Changes to a minibinder against a carrier domain-containing protein

The target is a carrier domain-containing protein from an Anaerolineae bacterium, possibly a single domain of it.

Target sequence: MTLWIPDHTGMTSYDEPFAITYVTFTEYDMSPIPKYDPPRDAVETQIATIWAQKLGAPQVGIHDGFTDLGGHSVQAAELVAQIAAQFGLRNVNQELLRLGTVADQAAFIKTQLPR

Starting minibinder: PSPIVFFVRMMEAEGNHEEHFKVLYRFIKENNITRLTEEERRALEDFARRFDTEDARRLRELVRRLAA

The predicted pose of the binder on its target:
Amino acid sequence: MTLWIPDHTGMTSYDEPFAITYVTFTEYDMSPIPKYDPPRDAVETQIATIWAQKLGAPQVGIHDGFTDLGGHSVQAAELVAQIAAQFGLRNVNQELLRLGTVADQAAFIKTQLPR
Amino acid sequence: PSPIVFFVRMMEAEGNHEEHFKVLYRFIKENNITRLTEEERRALEDFARRFDTEDARRLRELVRRLAA
Repeated sequence: MTLWIPDHTGMTSYDEPFAITYVTFTEYDMSPIPKYDPPRDAVETQIATIWAQKLGAPQVGIHDGFTDLGGHSVQAAELVAQIAAQFGLRNVNQELLRLGTVADQAAFIKTQLPR
Repeated sequence: PSPIVFFVRMMEAEGNHEEHFKVLYRFIKENNITRLTEEERRALEDFARRFDTEDARRLRELVRRLAA
């Protein structure tokens, strides 16, 4: 007889199918991953690259929060100084520091660039 | 909130890091900050008061001069 009789009600969900499925899907499907919003122009691209490098992140969405990406205060100070240097701007570090996303920093930088 | 207040609050949440006073001192100097609001002063003084290190003392002295 080749018909498998389910005499192990536990076999249907005991160790392999249920446990693996539960652990795998629970860890991945608890919440949707935030949508990646890629840089929209050269200013946003340059800022996001600096963020990714400083934070060791593989990519940075333009609406991702600095602290949500694991950023710390010393990194914030270094990051705003590097952004200011990248664009050749002076006296912008204070405003950059309080702007918590690439999009906000880029918008501010654009107001500071010639033209 | 002010950039300085935001910065101090972030440092406070990270715990007791002695390098924070050096970073704050450098930030004030390098960004040519010559005046502090009352809120900024209070945040810096309250943060630095909890420590009796040379770096905390230097920061307190800098903040005192800016209050004039």

All structures and binding outcomes described here were computed, and none was measured in an assay.

Step 1. The changes P3H and F27T were together predicted to destabilize binding. In the starting design, which served as the baseline, Pro3 of the binder's first helix lay against target Gln94 and Arg98, while Phe27 of the second helix covered target Asn93, Gln94 and Leu97. The variant could not be placed reliably on the target, so its contacts were unknown. Threonine offers much less nonpolar surface than phenylalanine, and histidine is bulkier and more polar than proline, so either could have disturbed this patch. Neither change was kept.

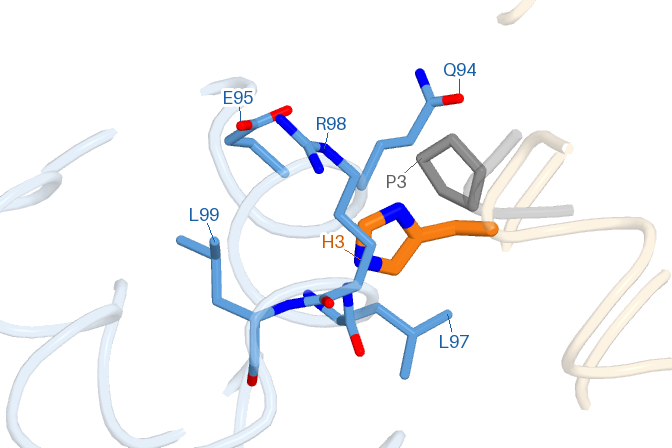
P3H near target Gln94, Leu97 and Arg98, with the variant laid onto the baseline pose; in the close-ups the old side chain is gray, the new one orange and target residues blue. These views use one predicted model apiece and draw its polar contacts as dashes; the text goes by what most predictions agree on, which may be fewer bonds.

Step 2. When F6K and E14Y were applied, the hold on the target was expected to weaken. Both sites lay in the binder's first helix. Phe6 had only grazed target Leu97, but Glu14 had rested against target His72 and Ser73 and hydrogen-bonded to Ser73, including its backbone. No dependable model of the new complex emerged. Tyrosine cannot reproduce the geometry of a carboxylate, which made the loss of those bonds a plausible cause, although the charge of Lys6 may also have contributed.

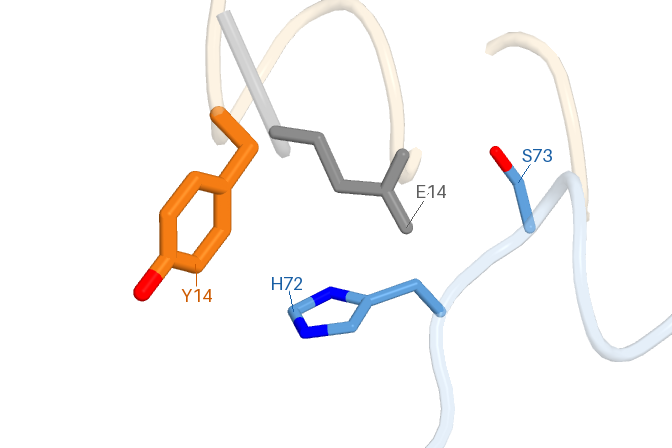
E14Y beside target His72 and Ser73, with the variant overlaid on the baseline pose.

Step 3. The computed verdict on F7S with F27Q was reduced binding. Phe7, in the binder's first helix, had spanned target Ser73, Ala77 and Leu97, and Phe27 had reached the same leucine from the second helix. The variant's position on the target was uncertain. Replacing both rings with smaller, polar groups probably removed much of the hydrophobic cover around target Leu97.

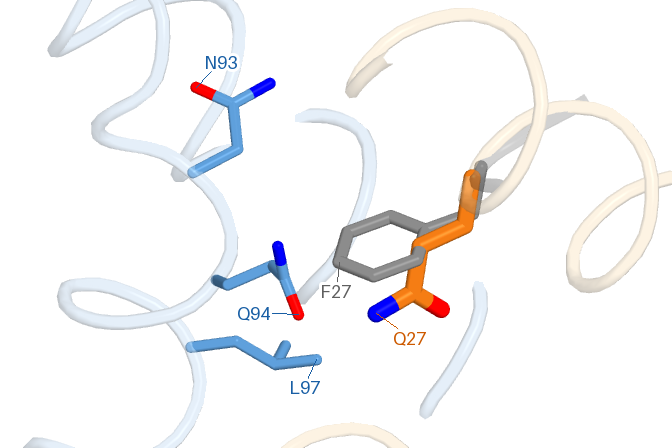
F27Q near target Asn93, Gln94 and Leu97, with the variant overlaid on the baseline pose.

Step 4. Compared with the baseline, P3F with F27Y was predicted to bind less well, and it yielded no trustworthy arrangement of the two proteins. Both original binder residues had touched target Gln94, and both replacements were larger. Phenylalanine may have crowded the space that held proline, or the tyrosine hydroxyl may have lacked room or a bonding partner near target Asn93 and Leu97. The pair did not distinguish these possibilities.

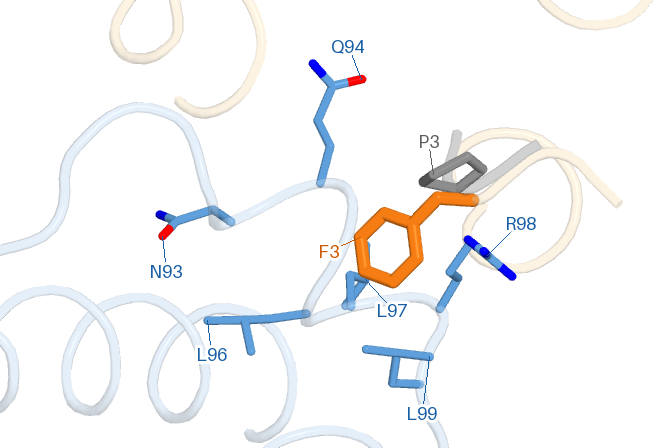
P3F near target Gln94, Leu97 and Arg98, with the variant overlaid on the baseline pose.

Step 5. For P1Q with M11Q, predicted binding went down. Pro1, at the binder's N-terminus, had made only glancing contact with target Arg98, whereas Met11 in the first helix had leaned on target Ser73. The modelling did not settle on a bound position for the variant. Glutamine approaches methionine in length but ends in a polar amide, which may be costly to shield from water. An effect of the terminal change could not be excluded.

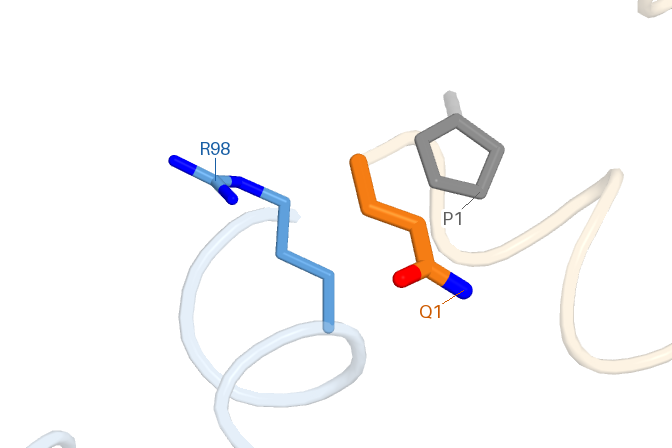
P1Q beside target Arg98, with the variant overlaid on the baseline pose.

Step 6. Against the target, the variant carrying I4M and F7Y performed worse than the baseline in the predictions. In the binder's first helix, Ile4 had just brushed target Gln94, while Phe7 had occupied the surface formed by target Ser73, Ala77 and Leu97. The new contacts could not be established. Tyrosine would lengthen an already large side chain and bring a hydroxyl toward a partly nonpolar site, a possible cause of the decline. The starting design remained the baseline.

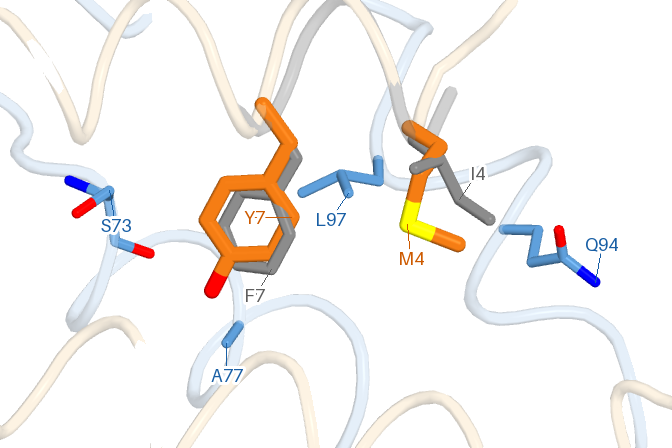
F7Y and I4M near target Ser73, Ala77, Gln94 and Leu97, with the variant overlaid on the baseline pose.

Step 7. The changes F6L and F7L were predicted to stabilize binding greatly. Binder Leu7 retained the contacts with target Ser73 and Leu97 but gave up Ala77, and Leu6 lightly touched target Arg98 as well as Leu97. Elsewhere, binder Pro3 gained contact with target Leu97 and binder Met10 with target His72, while binder Phe27 lost target Asn93. These shifts suggested that smaller side chains, still hydrophobic, let the first helix settle more favorably. The benefit belonged to the pair, and both leucines entered the baseline.

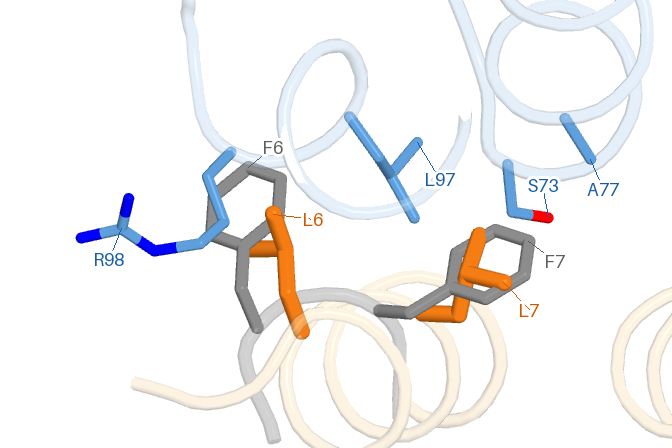
F7L and F6L beside target Ser73, Ala77, Leu97 and Arg98.

Step 8. With M11L and V23E applied, binding was expected to weaken sharply. Binder Met11 had contacted target Ser73, and Val23 in the second helix had sat against target Val74. The variant had no well-defined placement. Glutamate would put a charge where two nonpolar valines had met, probably at a considerable cost in lost hydration. Leucine preserved hydrophobicity at position 11, but its branched shape may have fitted differently from the flexible methionine.

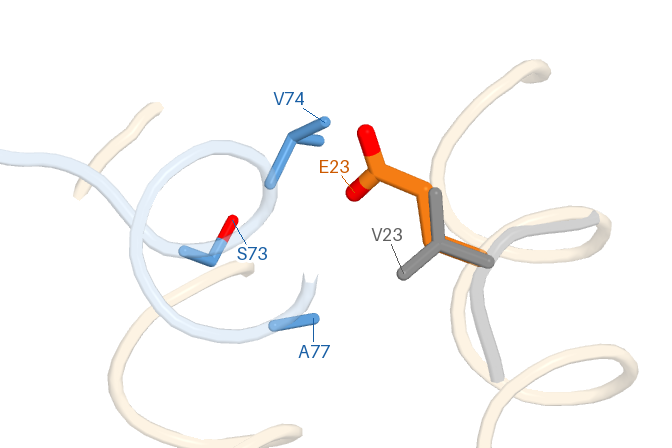
V23E near target Ser73, Val74 and Ala77, with the variant overlaid on the baseline pose.

Step 9. The verdict on E14R with I33V was a large reduction in predicted binding. Binder Glu14 had hydrogen-bonded to target Ser73 next to His72, and Ile33, in the loop after the second helix, had rested on target Gln94. No reliable complex was obtained. Arginine reverses the charge, and its side chain donates hydrogen bonds where glutamate accepts them. Together with step 2, this suggested a need for a well-placed acceptor at position 14, although shortening Ile33 may have added to the loss.

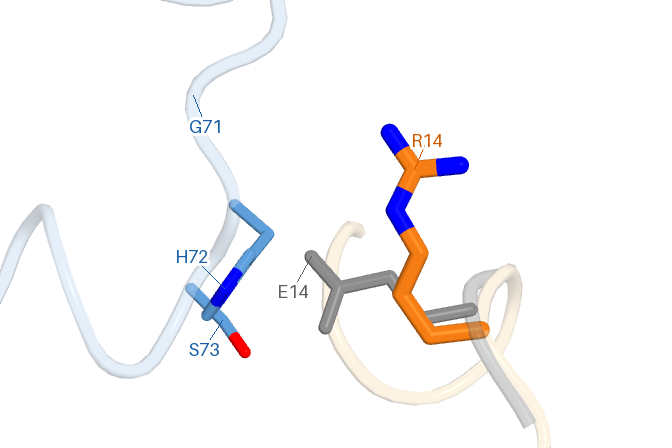
E14R near target Gly71, His72 and Ser73, with the variant overlaid on the baseline pose.

Step 10. Relative to the baseline, P1M with H20F came out far worse in predicted binding. Binder Pro1 had lain at the fringe near target Arg98, whereas His20 in the second helix had hydrogen-bonded to target Ser73. How the variant would sit was unresolved. Phenylalanine keeps a flat ring but lacks the nitrogens needed for that bond, so it may have left the serine hydroxyl short of a partner. The effect of Met1 was not isolated.

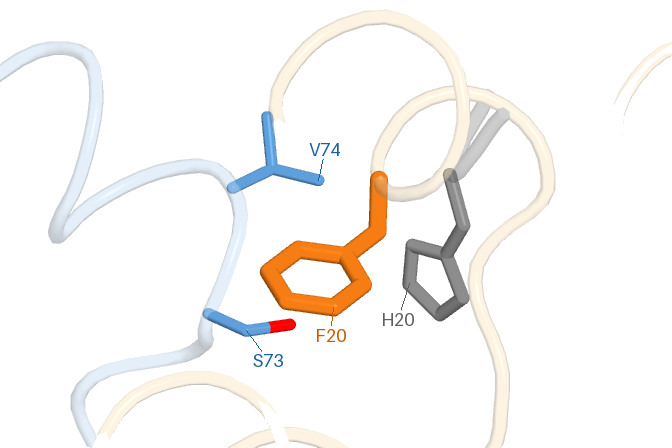
H20F beside target Ser73 and Val74.

Step 11. For L6I with L7F, computed binding fell steeply. Binder Ile6 pressed against target Arg98, and the restored Phe7 regained target Ala77 alongside Ser73 and Leu97. However, binder Pro3 lost target Leu97, binder Val23 lost target Val74, and binder Asn31 lost its hydrogen bond to target Asn93, touching Gln94 instead. The larger ring may have gained local contact at the expense of the overall fit, in agreement with step 7. Isoleucine, which branches close to the backbone and favors helices less than leucine, may have shared the blame. The leucines stayed.

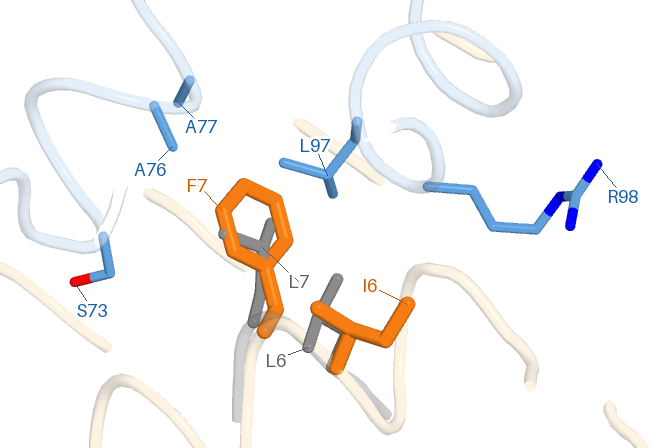
L7F and L6I near target Ser73, Ala76, Ala77, Leu97 and Arg98.

Step 12. The P3G variant was predicted to perform better than the baseline against the target. Binder Pro3 had lain against target Gln94, Leu97 and Arg98. Glycine gave up that packing, but its backbone formed a hydrogen bond to Gln94. Binder Ile4 also gained a backbone hydrogen bond and closer packing with Gln94, and binder Leu7 now reached target Ala77. Removing the proline ring frees a backbone NH and clears space, which probably let the start of the helix approach the target more closely. This reading also fitted the poorer results with bulky residues here in steps 1 and 4. As a lone change, P3G could take the credit, and it was carried forward.

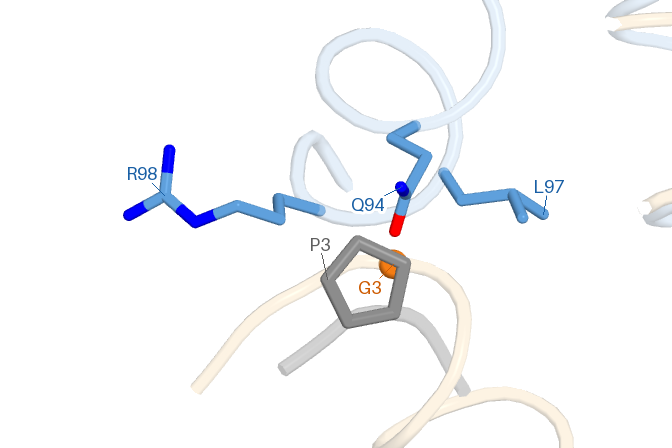
P3G beside target Gln94, Leu97 and Arg98.

Step 13. The changes E19D and V23D were predicted to be strongly destabilizing for binding. In the binder's second helix, Glu19 had skimmed target Val74, and the shorter Asp19 made no consistent contact. Asp23 only grazed Val74, against which Val23 had fitted, and the hydrogen bond from binder His20 to target Ser73 disappeared. As in step 8, an acid facing the target's valine seemed unfavorable, and here the disturbance extended to a neighboring polar interaction.

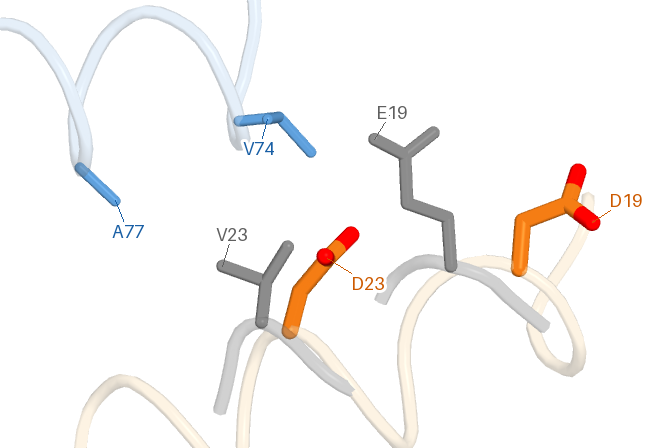
V23D and E19D near target Val74 and Ala77.

Step 14. When E19K and N31L were applied, binding was expected to remain about the same. Binder Lys19 lost the light contact with target Val74. Toward the end of the second helix, Asn31 had touched and hydrogen-bonded to target Asn93, whereas Leu31 lay against target Gln94. Nonpolar packing may have made up for the missing bond. The tolerance of a charge reversal at position 19 also pointed to Asp23 as the likelier problem in step 13. The baseline was left unchanged.

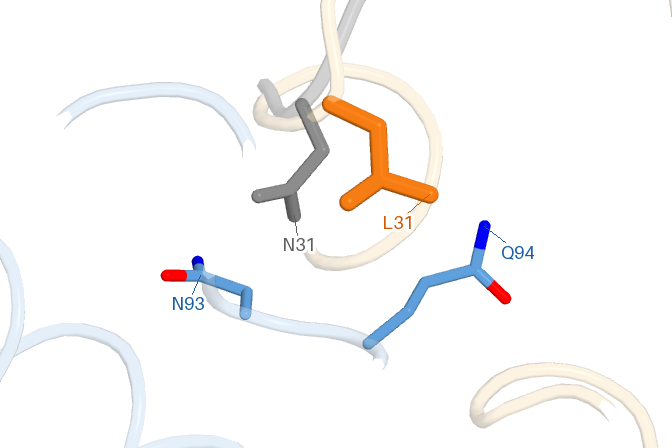
N31L beside target Asn93 and Gln94.

Step 15. The modelled verdict on V23D with F27H was greatly reduced binding. Binder Val23 had met target Val74, and Phe27, one helical turn along, had covered target Gln94 and Leu97. The variant could not be positioned with any assurance. Both changes made this face of the second helix more polar, probably spoiling its match to the target's nonpolar side chains. Histidine joined threonine, glutamine and tyrosine as unfavorable replacements for Phe27, though each had been accompanied by another change.

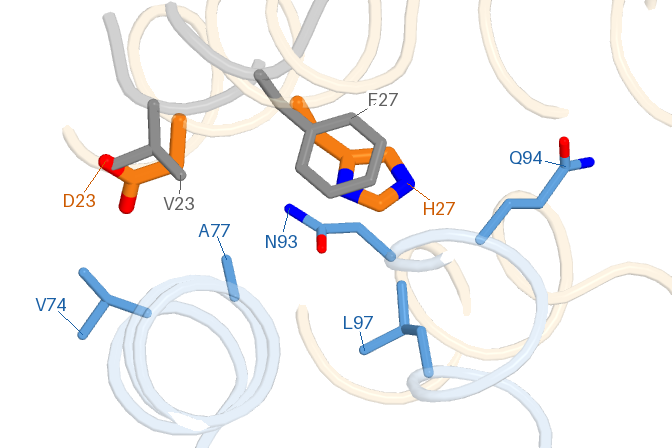
F27H and V23D near target Val74, Ala77, Asn93, Gln94 and Leu97, with the variant overlaid on the baseline pose.

Step 16. Set beside the baseline, L6E with N32Y gave poorer predicted binding. Binder Leu6 had by now come to rest on target Arg98, but Glu6 made no lasting contact despite its complementary charge. In the binder's loop, Tyr32 lay against target Arg90, which Asn32 had scarcely reached. One interpretation was that leucine suited the nonpolar stretch of the Arg98 side chain, and that the new peripheral contact did not repay its loss. Neither change was kept.

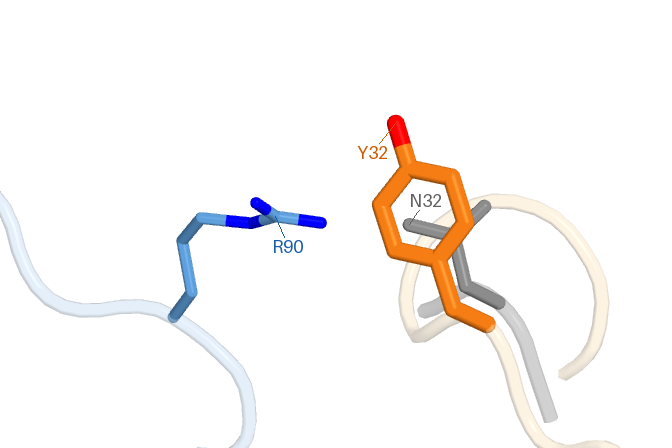
N32Y beside target Arg90.

Step 17. For N16G with T34V, predicted binding went up. Both positions lay in binder loops, and neither made sustained contact with the target before or after, so their contacts did not explain the gain. Glycine can accommodate tight turns and may have eased the connection between the first two helices, but this was conjecture, and the valine could equally have been responsible. Both changes were retained.

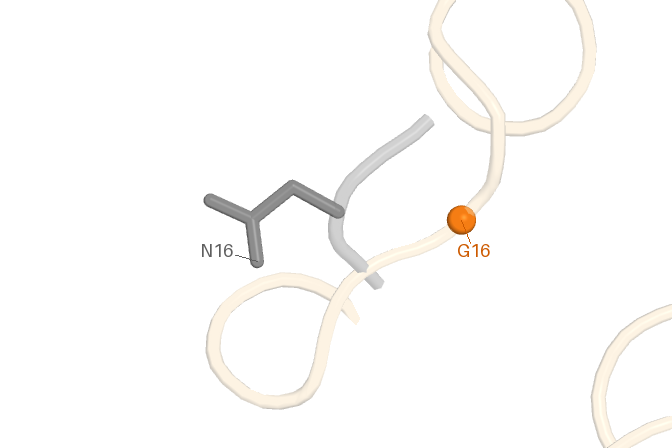
N16G, with the old binder laid onto the new pose and no target residue close enough to be drawn.

The best design was that of step 17, which combined P3G, F6L, F7L, N16G and T34V. It was predicted to bind far better than the starting design, and its interface was modelled with confidence.

Final minibinder: PSGIVLLVRMMEAEGGHEEHFKVLYRFIKENNIVRLTEEERRALEDFARRFDTEDARRLRELVRRLAA

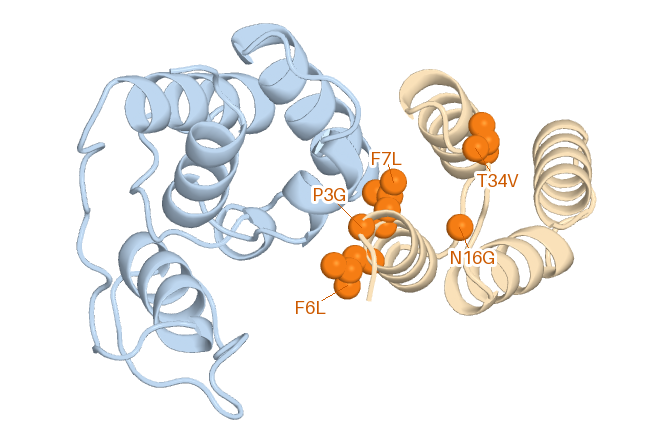
The whole final complex, with the target pale blue, the binder pale orange and the side chains that differ from the start shown as orange spheres.

Against this target, the predictions favored hydrophobic side chains of suitable size, bordered by well-placed hydrogen bonds. On the binder's first helix, they favored Leu7 against target Ser73, Ala77 and Leu97, and Leu6 against target Arg98. Glycine was preferred at position 3, where it and Ile4 offered backbone hydrogen bonds to target Gln94, while the backbone of binder Pro1 bonded to target Arg98. Binder Met10, which was never varied, lay against target Phe66, His72, Ser73 and Ala76, and binder Met11 also covered Ser73.

Around target Ser73, the predictions favored keeping the binder's Glu14 and His20 as hydrogen-bonding partners. The second helix did best with a nonpolar Val23 opposite target Val74 and with Phe27 against target Asn93, Gln94 and Leu97, supported by binder Ile33 at Gln94. Binder positions 19 and 31 appeared more tolerant.

The predictions disfavored bulk at binder position 3, aromatic rings or serine at 7, charge at 6, acids at 23, more polar replacements at 27, and side chains unable to maintain the hydrogen bonds at 14 and 20. Apart from P3G, these preferences were inferred from paired changes, so they were better supported where several variants agreed.